Q: What surface of the target does this antibody Fv cover?

A: It lies mainly across strands of the hydrogenase maturation factor HypA. The heavy chain covers a highly charged strand and a neighbouring helix, while the light chain meets a less charged patch.

Q: Here is the target: MSLTEGVVRILEDQAAEHGFTRVKTVWLEIGELSTVVPESMEFCFDAVARGNPLTEGAKLEIIRVPGTAWCMDCSKSVHVTSRVDLCPDCGGAKLAVTTGEEMRIKEMEVE

And the starting design: VH: QITLKESGPTLVKPTQTLTLTCTFSGFKFDVHLADSSWIRQPPGKALEWLALIYFDDDKKNNPSLKSRLTVTKDTSKNQVVLTMTNMDPVDTATYYCARDYAKDRKEYWGQGTLVTVSS VL: DIQMTQSPSSLSTSVGDRVTITCRASQGIKNFLAWYQQKPGKAPKLLIYEASKLASGVASRFSGSGSGTDFTFTISSLQPEDVATYFCQQKRNYPYTFGQGTKLEIK

The predicted pose of the binder on its target:
């Protein structure tokens, strides 16, 4: 199942729970450290959304989420741009990613 | 049009549990699903971010208060609820709920509710 | 936690003057910084997001600049209604910490 199909399933579940019948806009957070390419997501969403009464004509807006990691050597959070970055402050490799791997629906406008 | 309102007790005793409710209004069919935050401000002091609940029920809590904080939501009542255990006089503050919307680039804050913790 | 330090803690100046407030983060926060205005008895109001972007409905005399650790908030020409306390907030890492505030008054 593609990530895009997963998003639509979440929208269908939310529609059943909240009783809305149309999605106008979905704001999707995609982390900078995620393997998901935003442009691919937009393309696939358009394709999967067509023909579904809930999602037909819906807009997908993408919000990038910055990468952060806990540096075990420095005992603090640091900015990272890839999963293989070293700590920018001390050069250590003991980083635990804390943000930037998300793919999450942040907001939706429905009717 | 969109409004947020905090409600709950204004006076609690030390060791009691505080429960505050944020009620959203101005949505026609509860149709704008978004994240909600709780922030507090002790009298005359800086704002302190407490917690965020995503609309999908994922949560982030301030680590200094993590064991004391629970944030939940009641979608049927269009509400987000903050529960904070073991209240102490240092927790006396105005408590705000807030929501930011990507659609209009605005943050909406409730008016705030002052909670006093004293014997 | 990322600490946010504002300077000055208070400022008194005249209508029409240029006002500058600075905020320093204890570690790099890129451009994930917001500026708020708070009047007594009111909730904070967002003025600037992403260090330099004006929030919806906010007057153009307010501006922000900076990146990394050093940030500046400016009112180009102070108006009477701008009397308030101003806060910065970093939105890079949880918890999203605030500066201690700068109280702005008119002479």
């Amino acid at each position: 199942m593609s990530l895009t199909e997963g998003v639509v399933r979440i929208l269908e579940d939310q529609a059943a729970e909240h009783g809305f019948t149309r999605v106008k806009t979905v704001w999707l957070e995609i982390g900078e450290l995620s393997t998901v390419v935003p442009e691919s997501m937009e393309f696939c969403f358009d394709a999967v959304a067509r023909g579904n009464p809930l999602t037909e004509g819906a807009k997908l807006e993408i919000i990038r989420v910055p990468g952060t990691a806990w540096c075990m050597d420095c005992s603090k959070s640091v900015h990272v741009t890839s999963r293989v970055d070293l700590c920018p402050d001390c050069g250590g490799a003991k980083l635990a990613v804390t943000t930037g791997e998300e793919m999450r629906i942040k907001e939706m406008e429905v009717e | 049009q969109i409004t947020l309102k905090e409600s709950g007790p204004t006076l609690v005793k030390p060791t009691q549990t505080l429960t505050l409710t944020c009620t959203f209004s101005g949505f026609k069919f509860d149709v704008h699903l978004a994240d909600s935050s709780w922030i507090r401000q002790p009298p005359g002091k800086a704002l302190e971010w407490l917690a965020l609940i995503y609309f999908d029920d994922d949560k982030k809590n301030n680590p200094s208060l993590k064991s004391r904080l629970t944030v939940t939501k009641d979608t049927s009542k269009n509400q987000v609820v903050l529960t904070m255990t073991n209240m102490d006089p240092v927790d006396t503050a105005t408590y705000y709920c807030a929501r930011d919307y990507a659609k209009d680039r605005k943050e909406y804050w409730g008016q705030g509710t002052l909670v006093t913790v004293s014997s | 936690d990322i600490q946010m330090t504002q300077s000055p803690s208070s400022l008194s100046t005249s209508v029409g003057d240029r006002v500058t407030i600075t905020c320093r983060a204890s570690q790099g926060i890129k451009n994930f910084l917001a500026w708020y205005q708070q009047k007594p008895g009111k909730a904070p109001k967002l003025l600037i997001y992403e260090a330099s972007k004006l929030a919806s409905g906010v007057a153009s005399r307010f501006s922000g600049s900076g990146s990394g650790t050093d940030f500046t908030f400016t009112i180009s020409s102070l108006q009477p209604e701008d009397v308030a306390t101003y806060f910065c907030q970093q939105k890079r890492n949880y918890p999203y910490t605030f500066g201690q505030g700068t109280k702005l008054e008119i002479k």

How should I read the results?

A: The complexes are models, so structures and outcomes alike are computed, not measured. Each round is compared with the incumbent, the best design so far. Numbering is sequential along each chain.

Q: What happens with heavy-chain Y54D and light-chain F32N together?

A: The variant is predicted to bind worse. Originally, heavy-chain Tyr54 rests against target Arg104 and hydrogen-bonds to it, while light-chain Phe32 covers target Pro66. The variant cannot be placed reliably, so its contacts are unknown.

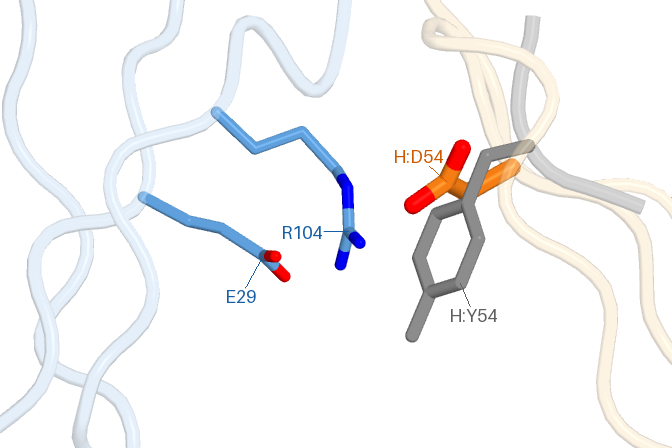
Heavy-chain Y54D is overlaid on the earlier pose, with the old side chain gray, the new orange, and target Glu29 and Arg104 blue. Dashes in these pictures mark polar contacts in a single prediction; the description keeps to bonds found in a majority of the models.

Q: And light-chain N93Y?

A: It is expected to be a far stronger binder and becomes the incumbent. Asparagine contacts only target Thr68, whereas tyrosine also reaches Ser77 and Val78, suggesting that the ring fills this patch better. Several polar contacts elsewhere rearrange too.

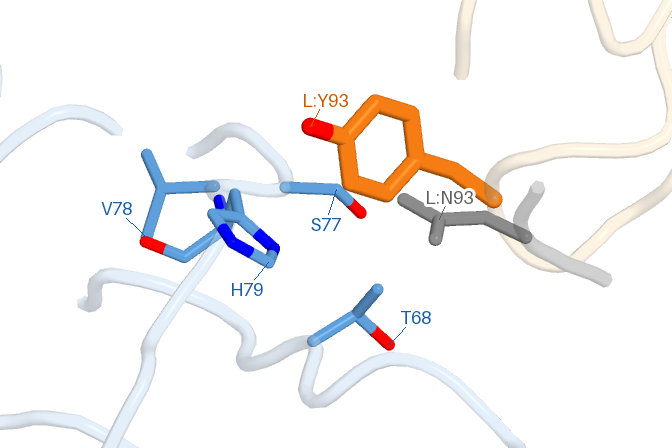
Light-chain N93Y is shown with target Thr68, Ser77, Val78 and His79.

Q: What about heavy-chain D58Q/A102N?

A: The pair scores far below the incumbent, with no dependable pose. Glutamine cannot keep heavy-chain Asp58's salt bridge to target Arg104, and asparagine may crowd the spot where heavy-chain Ala102 meets target Trp27. Either could be responsible.

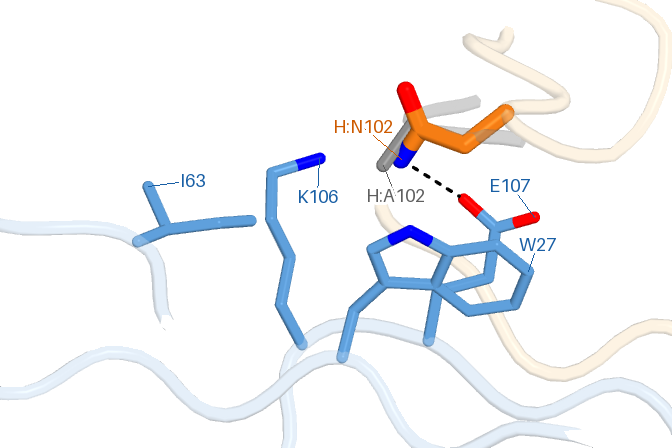
Heavy-chain A102N is shown with target Trp27, Lys106 and Glu107.

Q: How does heavy-chain L33R fare?

A: It is predicted to be strongly deleterious. This CDR-H1 leucine sits against target Met108, while arginine only grazes target Gln14, Lys106 and Glu107. A hydrophobic contact seems to go unreplaced.

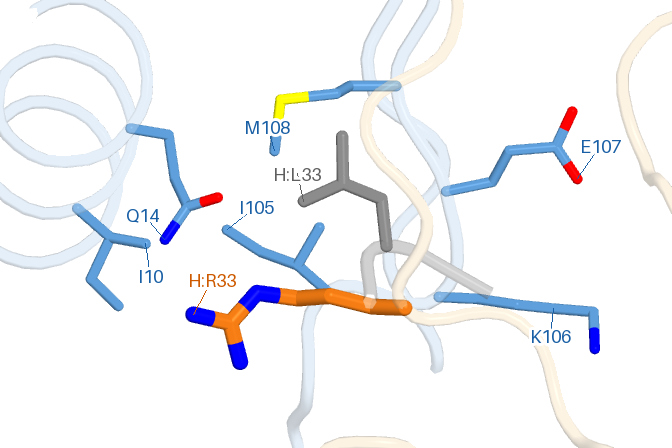
Heavy-chain L33R appears among target Gln14, Lys106, Glu107 and Met108.

Q: And heavy-chain Y101F with light-chain Q27P?

A: This is expected to be a much weaker binder. Heavy-chain Tyr101 leans on target Glu107, which phenylalanine hardly reaches. Proline loses light-chain Gln27's hydrogen bond to the target Ser77 backbone, and light-chain Tyr93 slips off target Ser77 and Val78. The two substitutions' effects cannot be separated.

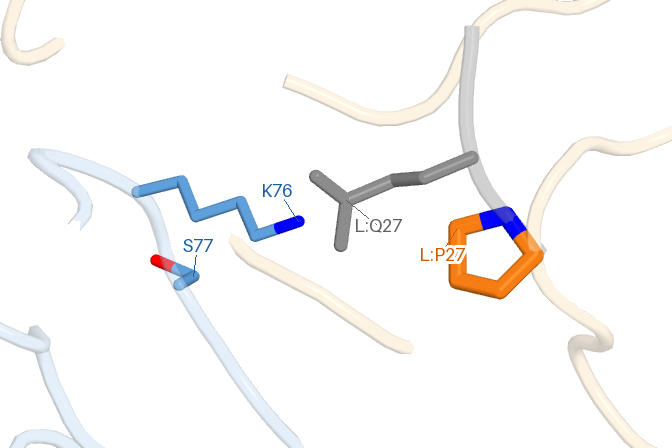
Light-chain Q27P is shown beside target Lys76 and Ser77.

Q: What does heavy-chain F29K/Y101D do?

A: It scores far below the incumbent and yields no trustworthy pose. Heavy-chain Phe29 nestles among target His18, Phe20 and Val110, probably a poor setting for lysine. Aspartate in place of heavy-chain Tyr101 might also repel target Glu107.

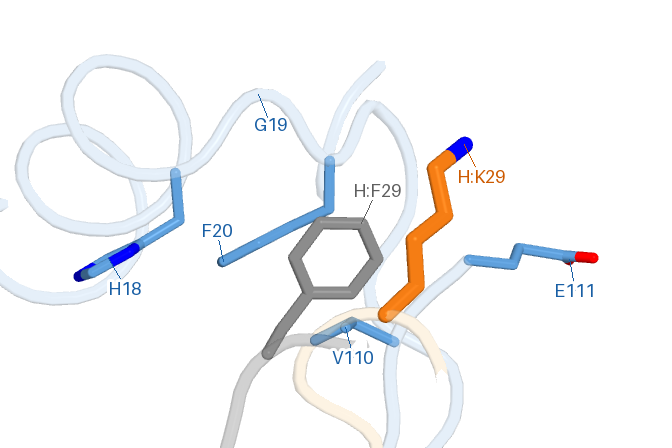
Heavy-chain F29K is overlaid on the earlier pose near target His18, Phe20 and Val110.

Q: And heavy-chain F55L?

A: It is predicted to be neutral, so the incumbent stays. The CDR-H2 ring contacts target Ile10, Gln14 and Ile105, whereas leucine only brushes the strand. A regained backbone hydrogen bond between heavy-chain Leu33 and target Met108 may compensate.

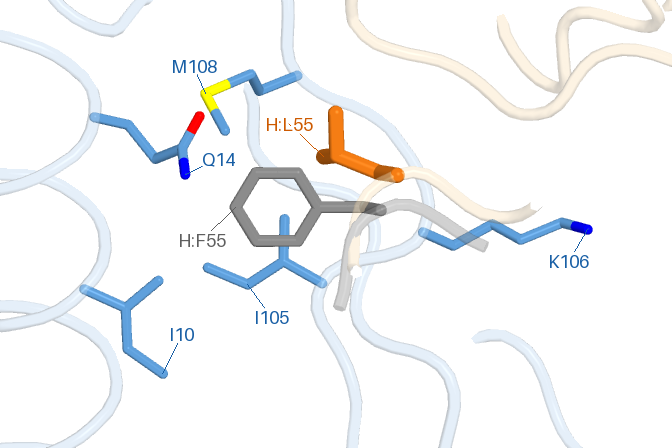
Heavy-chain F55L appears with target Ile10, Gln14 and Ile105.

Q: What about heavy-chain Y54L/D58Y?

A: The variant is predicted to bind far worse. Both original CDR-H2 residues hold target Arg104, one with a ring and one with an opposite charge. Removing both may leave that arginine poorly accommodated, though the new pose is too uncertain to tell.

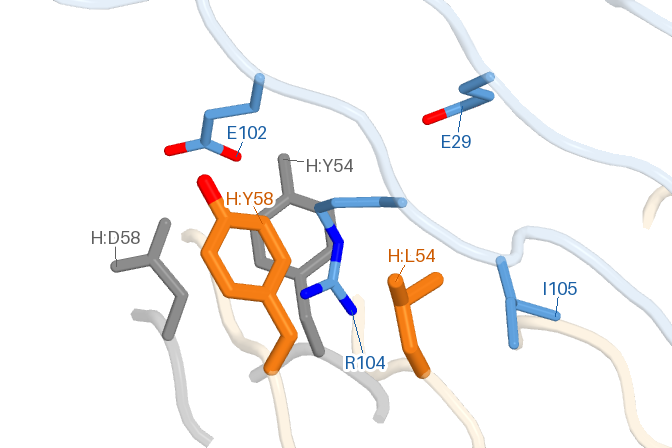
Heavy-chain Y54L/D58Y is shown with target Glu29, Glu102 and Arg104.

Q: And heavy-chain F55Y/D100R?

A: Together they are predicted to be highly deleterious, with no reliable pose. Tyrosine adds a hydroxyl to a ring lying against target Ile10 and Ile105. Arginine adds bulk and reverses the charge where heavy-chain Asp100 skims target Glu107. These contacts do not identify the cause.

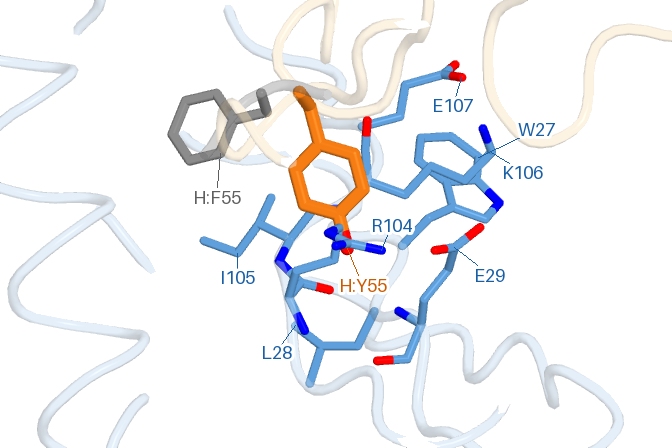
Heavy-chain F55Y is overlaid on the earlier pose near target Arg104, Ile105 and Lys106.

Q: How does light-chain Y93F compare?

A: It scores below the incumbent. Both rings contact target Thr68, Ser77 and Val78, so the hydroxyl appears to matter, although the local contacts do not show why. Farther away, heavy-chain Lys60 loses a hydrogen bond to the target Thr98 backbone.

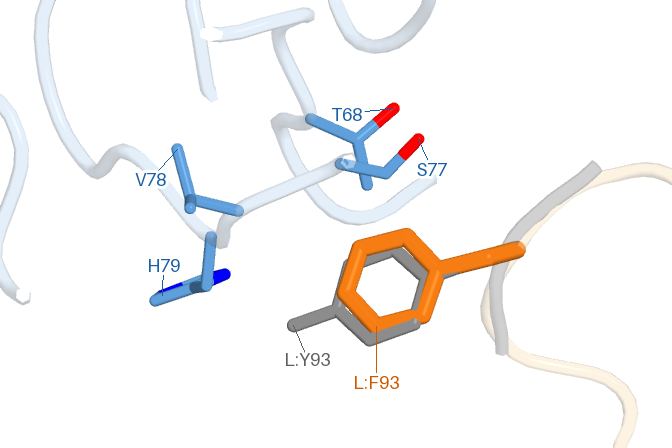
Light-chain Y93F appears with target Thr68, Ser77 and Val78.

Q: And light-chain R92L?

A: It is predicted to bind better and is carried forward. Arginine makes only glancing contact with target Thr68 and His79, while leucine settles onto target Pro66 and Thr68. A shorter, nonpolar side chain plausibly suits the proline ring and threonine methyl.

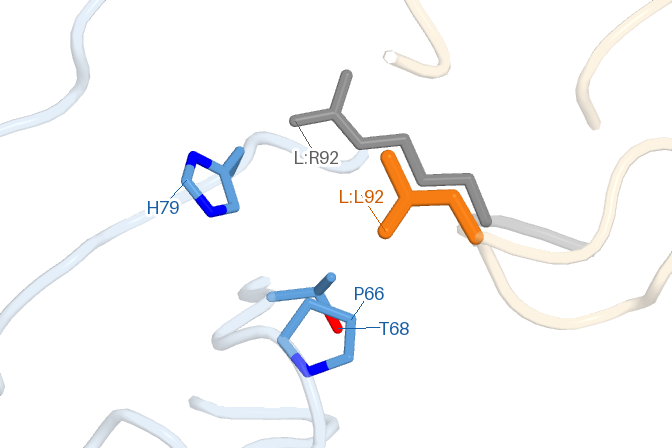
Light-chain R92L is shown with target Pro66, Thr68 and His79.

Q: What happens with light-chain Y93W?

A: It is expected to be a far weaker binder. In this incumbent, tyrosine hydrogen-bonds to the target His79 backbone. Tryptophan loses that bond and contact with target Val78, instead reaching Thr98 and Thr99 and hydrogen-bonding to Ser77. Tyrosine's particular fit seems to count for more than ring size.

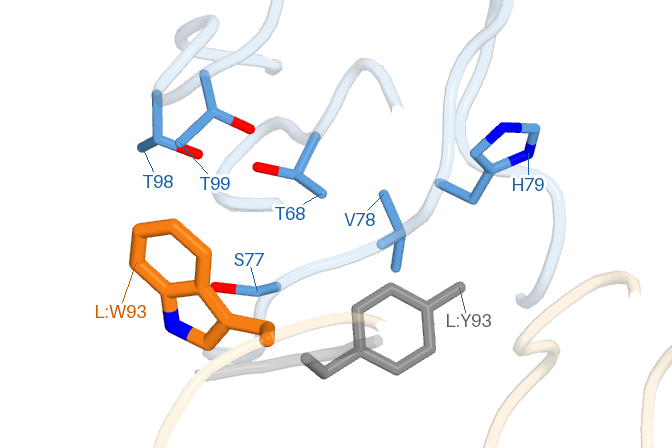
Light-chain Y93W appears among target Ser77, Val78, His79, Thr98 and Thr99.

Q: And heavy-chain D30T/D35Q?

A: The pair scores level with the incumbent and is not kept. Threonine, like the aspartate it replaces, only skims the target, and glutamine gives up a salt bridge to target Lys106. A new backbone hydrogen bond between heavy-chain Phe29 and target Val110 may offset that.

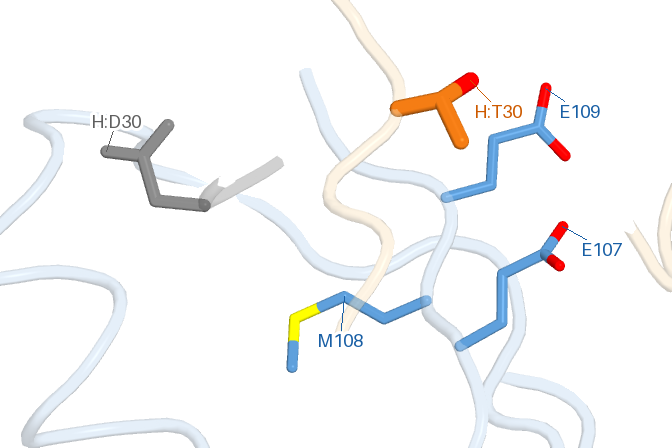
Heavy-chain D30T is shown near target Glu107, Met108 and Glu109, with the old binder overlaid on the new pose.

Q: What about heavy-chain D30R/D58W?

A: It is predicted to be beneficial and becomes the incumbent. Heavy-chain Asp30 hardly meets the target, but arginine forms a salt bridge with target Glu107. Tryptophan surrenders the bridge to target Arg104 and makes little contact. CDR-H1 also resettles: heavy-chain Phe29 and Val31 gain backbone hydrogen bonds to target Val110 and Met108, while heavy-chain Leu33 leaves target Met108 and heavy-chain Asp35 loses its bridge to target Lys106. Neither substitution can be credited alone.

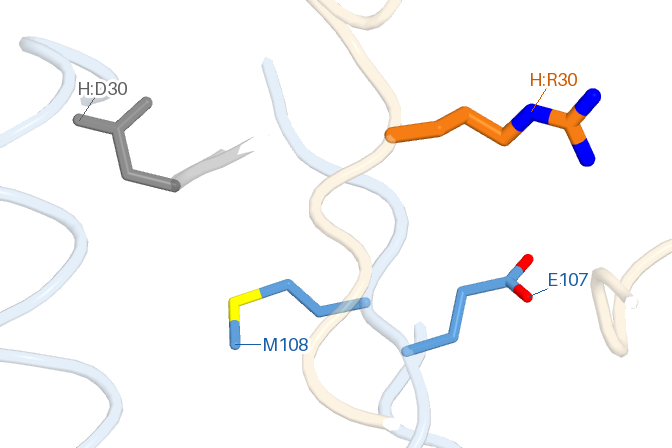
Heavy-chain D30R is shown near target Glu107 and Met108, with the old binder overlaid on the new pose.

Q: And light-chain K30Y?

A: It is predicted to bind about equally well, so lysine stays. Both side chains lie against target His79, and tyrosine's added hydrogen bond to it brings no evident advantage.

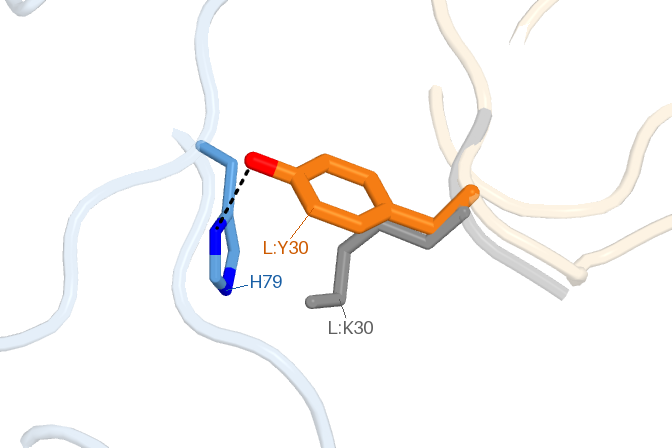
Light-chain K30Y is shown beside target His79.

Q: What does heavy-chain L33R do in this incumbent?

A: Now it is predicted to be neutral, and leucine stays. Arginine loses contact with target Gln14 but keeps Ile105 and the backbone hydrogen bond to Lys106. Leucine no longer rests on target Met108, which may explain why replacing it costs less than before.

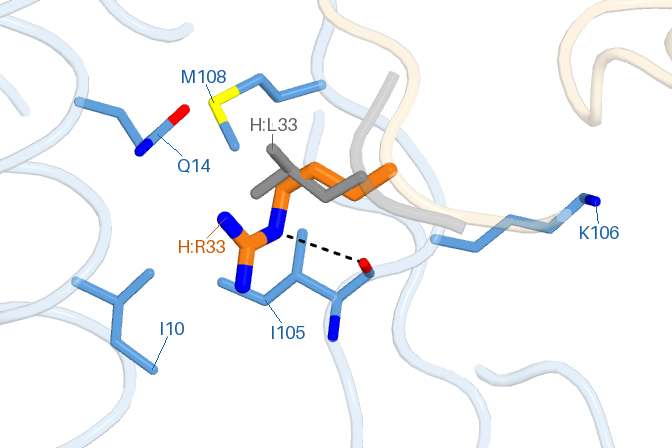
Heavy-chain L33R appears with target Gln14, Ile105 and Lys106.

Q: And light-chain F32N alone?

A: It scores about the same and is not adopted. Asparagine scarcely reaches target Pro66, so phenylalanine's contact there seems dispensable. That points toward heavy-chain Y54D as the first round's problem, although the background has changed.

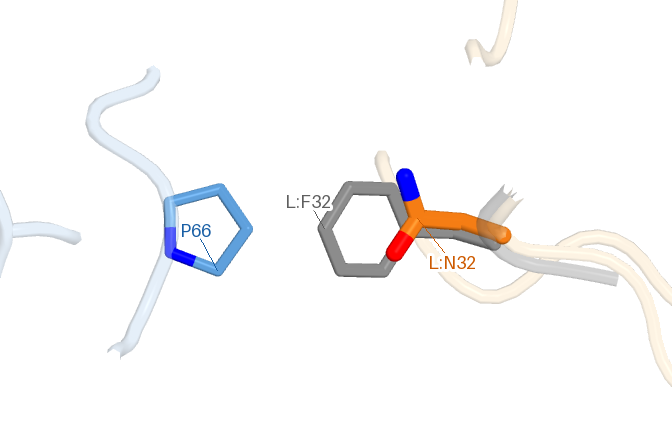
Light-chain F32N is shown beside target Pro66.

Q: Which design is best overall?

A: The one carrying heavy-chain D30R/D58W and light-chain R92L/N93Y. It is predicted to bind far better than the start, with a confidently modelled interface.

Its sequence is: VH: QITLKESGPTLVKPTQTLTLTCTFSGFKFRVHLADSSWIRQPPGKALEWLALIYFDDWKKNNPSLKSRLTVTKDTSKNQVVLTMTNMDPVDTATYYCARDYAKDRKEYWGQGTLVTVSS VL: DIQMTQSPSSLSTSVGDRVTITCRASQGIKNFLAWYQQKPGKAPKLLIYEASKLASGVASRFSGSGSGTDFTFTISSLQPEDVATYFCQQKLYYPYTFGQGTKLEIK

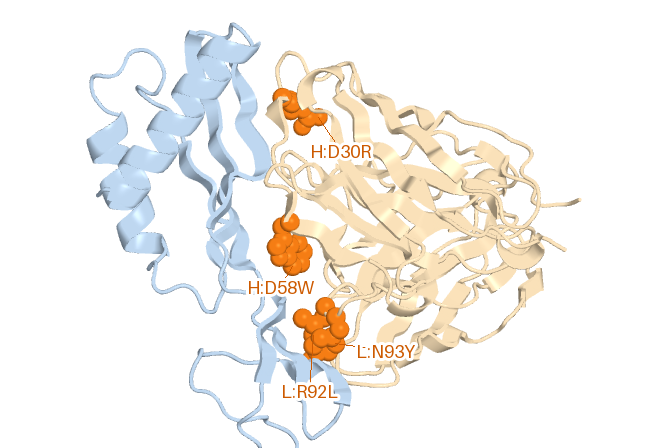
The final complex shows the target pale blue, the binder pale orange, and side chains that differ from the start as orange spheres.

Q: What does this target want from a binder?

A: The predictions most clearly favor two CDR-L3 residues: light-chain Tyr93 against target Thr68 and Ser77 to His79, and nonpolar light-chain Leu92 on target Pro66 and Thr68.

They also favor CDR-H1 pairing its backbone with the target strand from Lys106 to Val110, amid complementary charges. In the best model, heavy-chain Arg30 and Lys103 meet target Glu107 and Glu109, and heavy-chain Asp56 and Asp100 meet target Arg104 and Lys106. Paired substitutions suggest, less firmly, keeping aromatic Phe29, Tyr54 and Tyr101 and small Ala102 in the heavy chain, along with hydrogen-bonding light-chain Gln27.

Heavy-chain position 55 and light-chain positions 30 and 32 allow some latitude. The predictions disfavor asparagine, phenylalanine or tryptophan at light-chain 93, removing the heavy-chain 54 ring and 58 charge together, and arginine at heavy-chain 33 when that position rests on target Met108.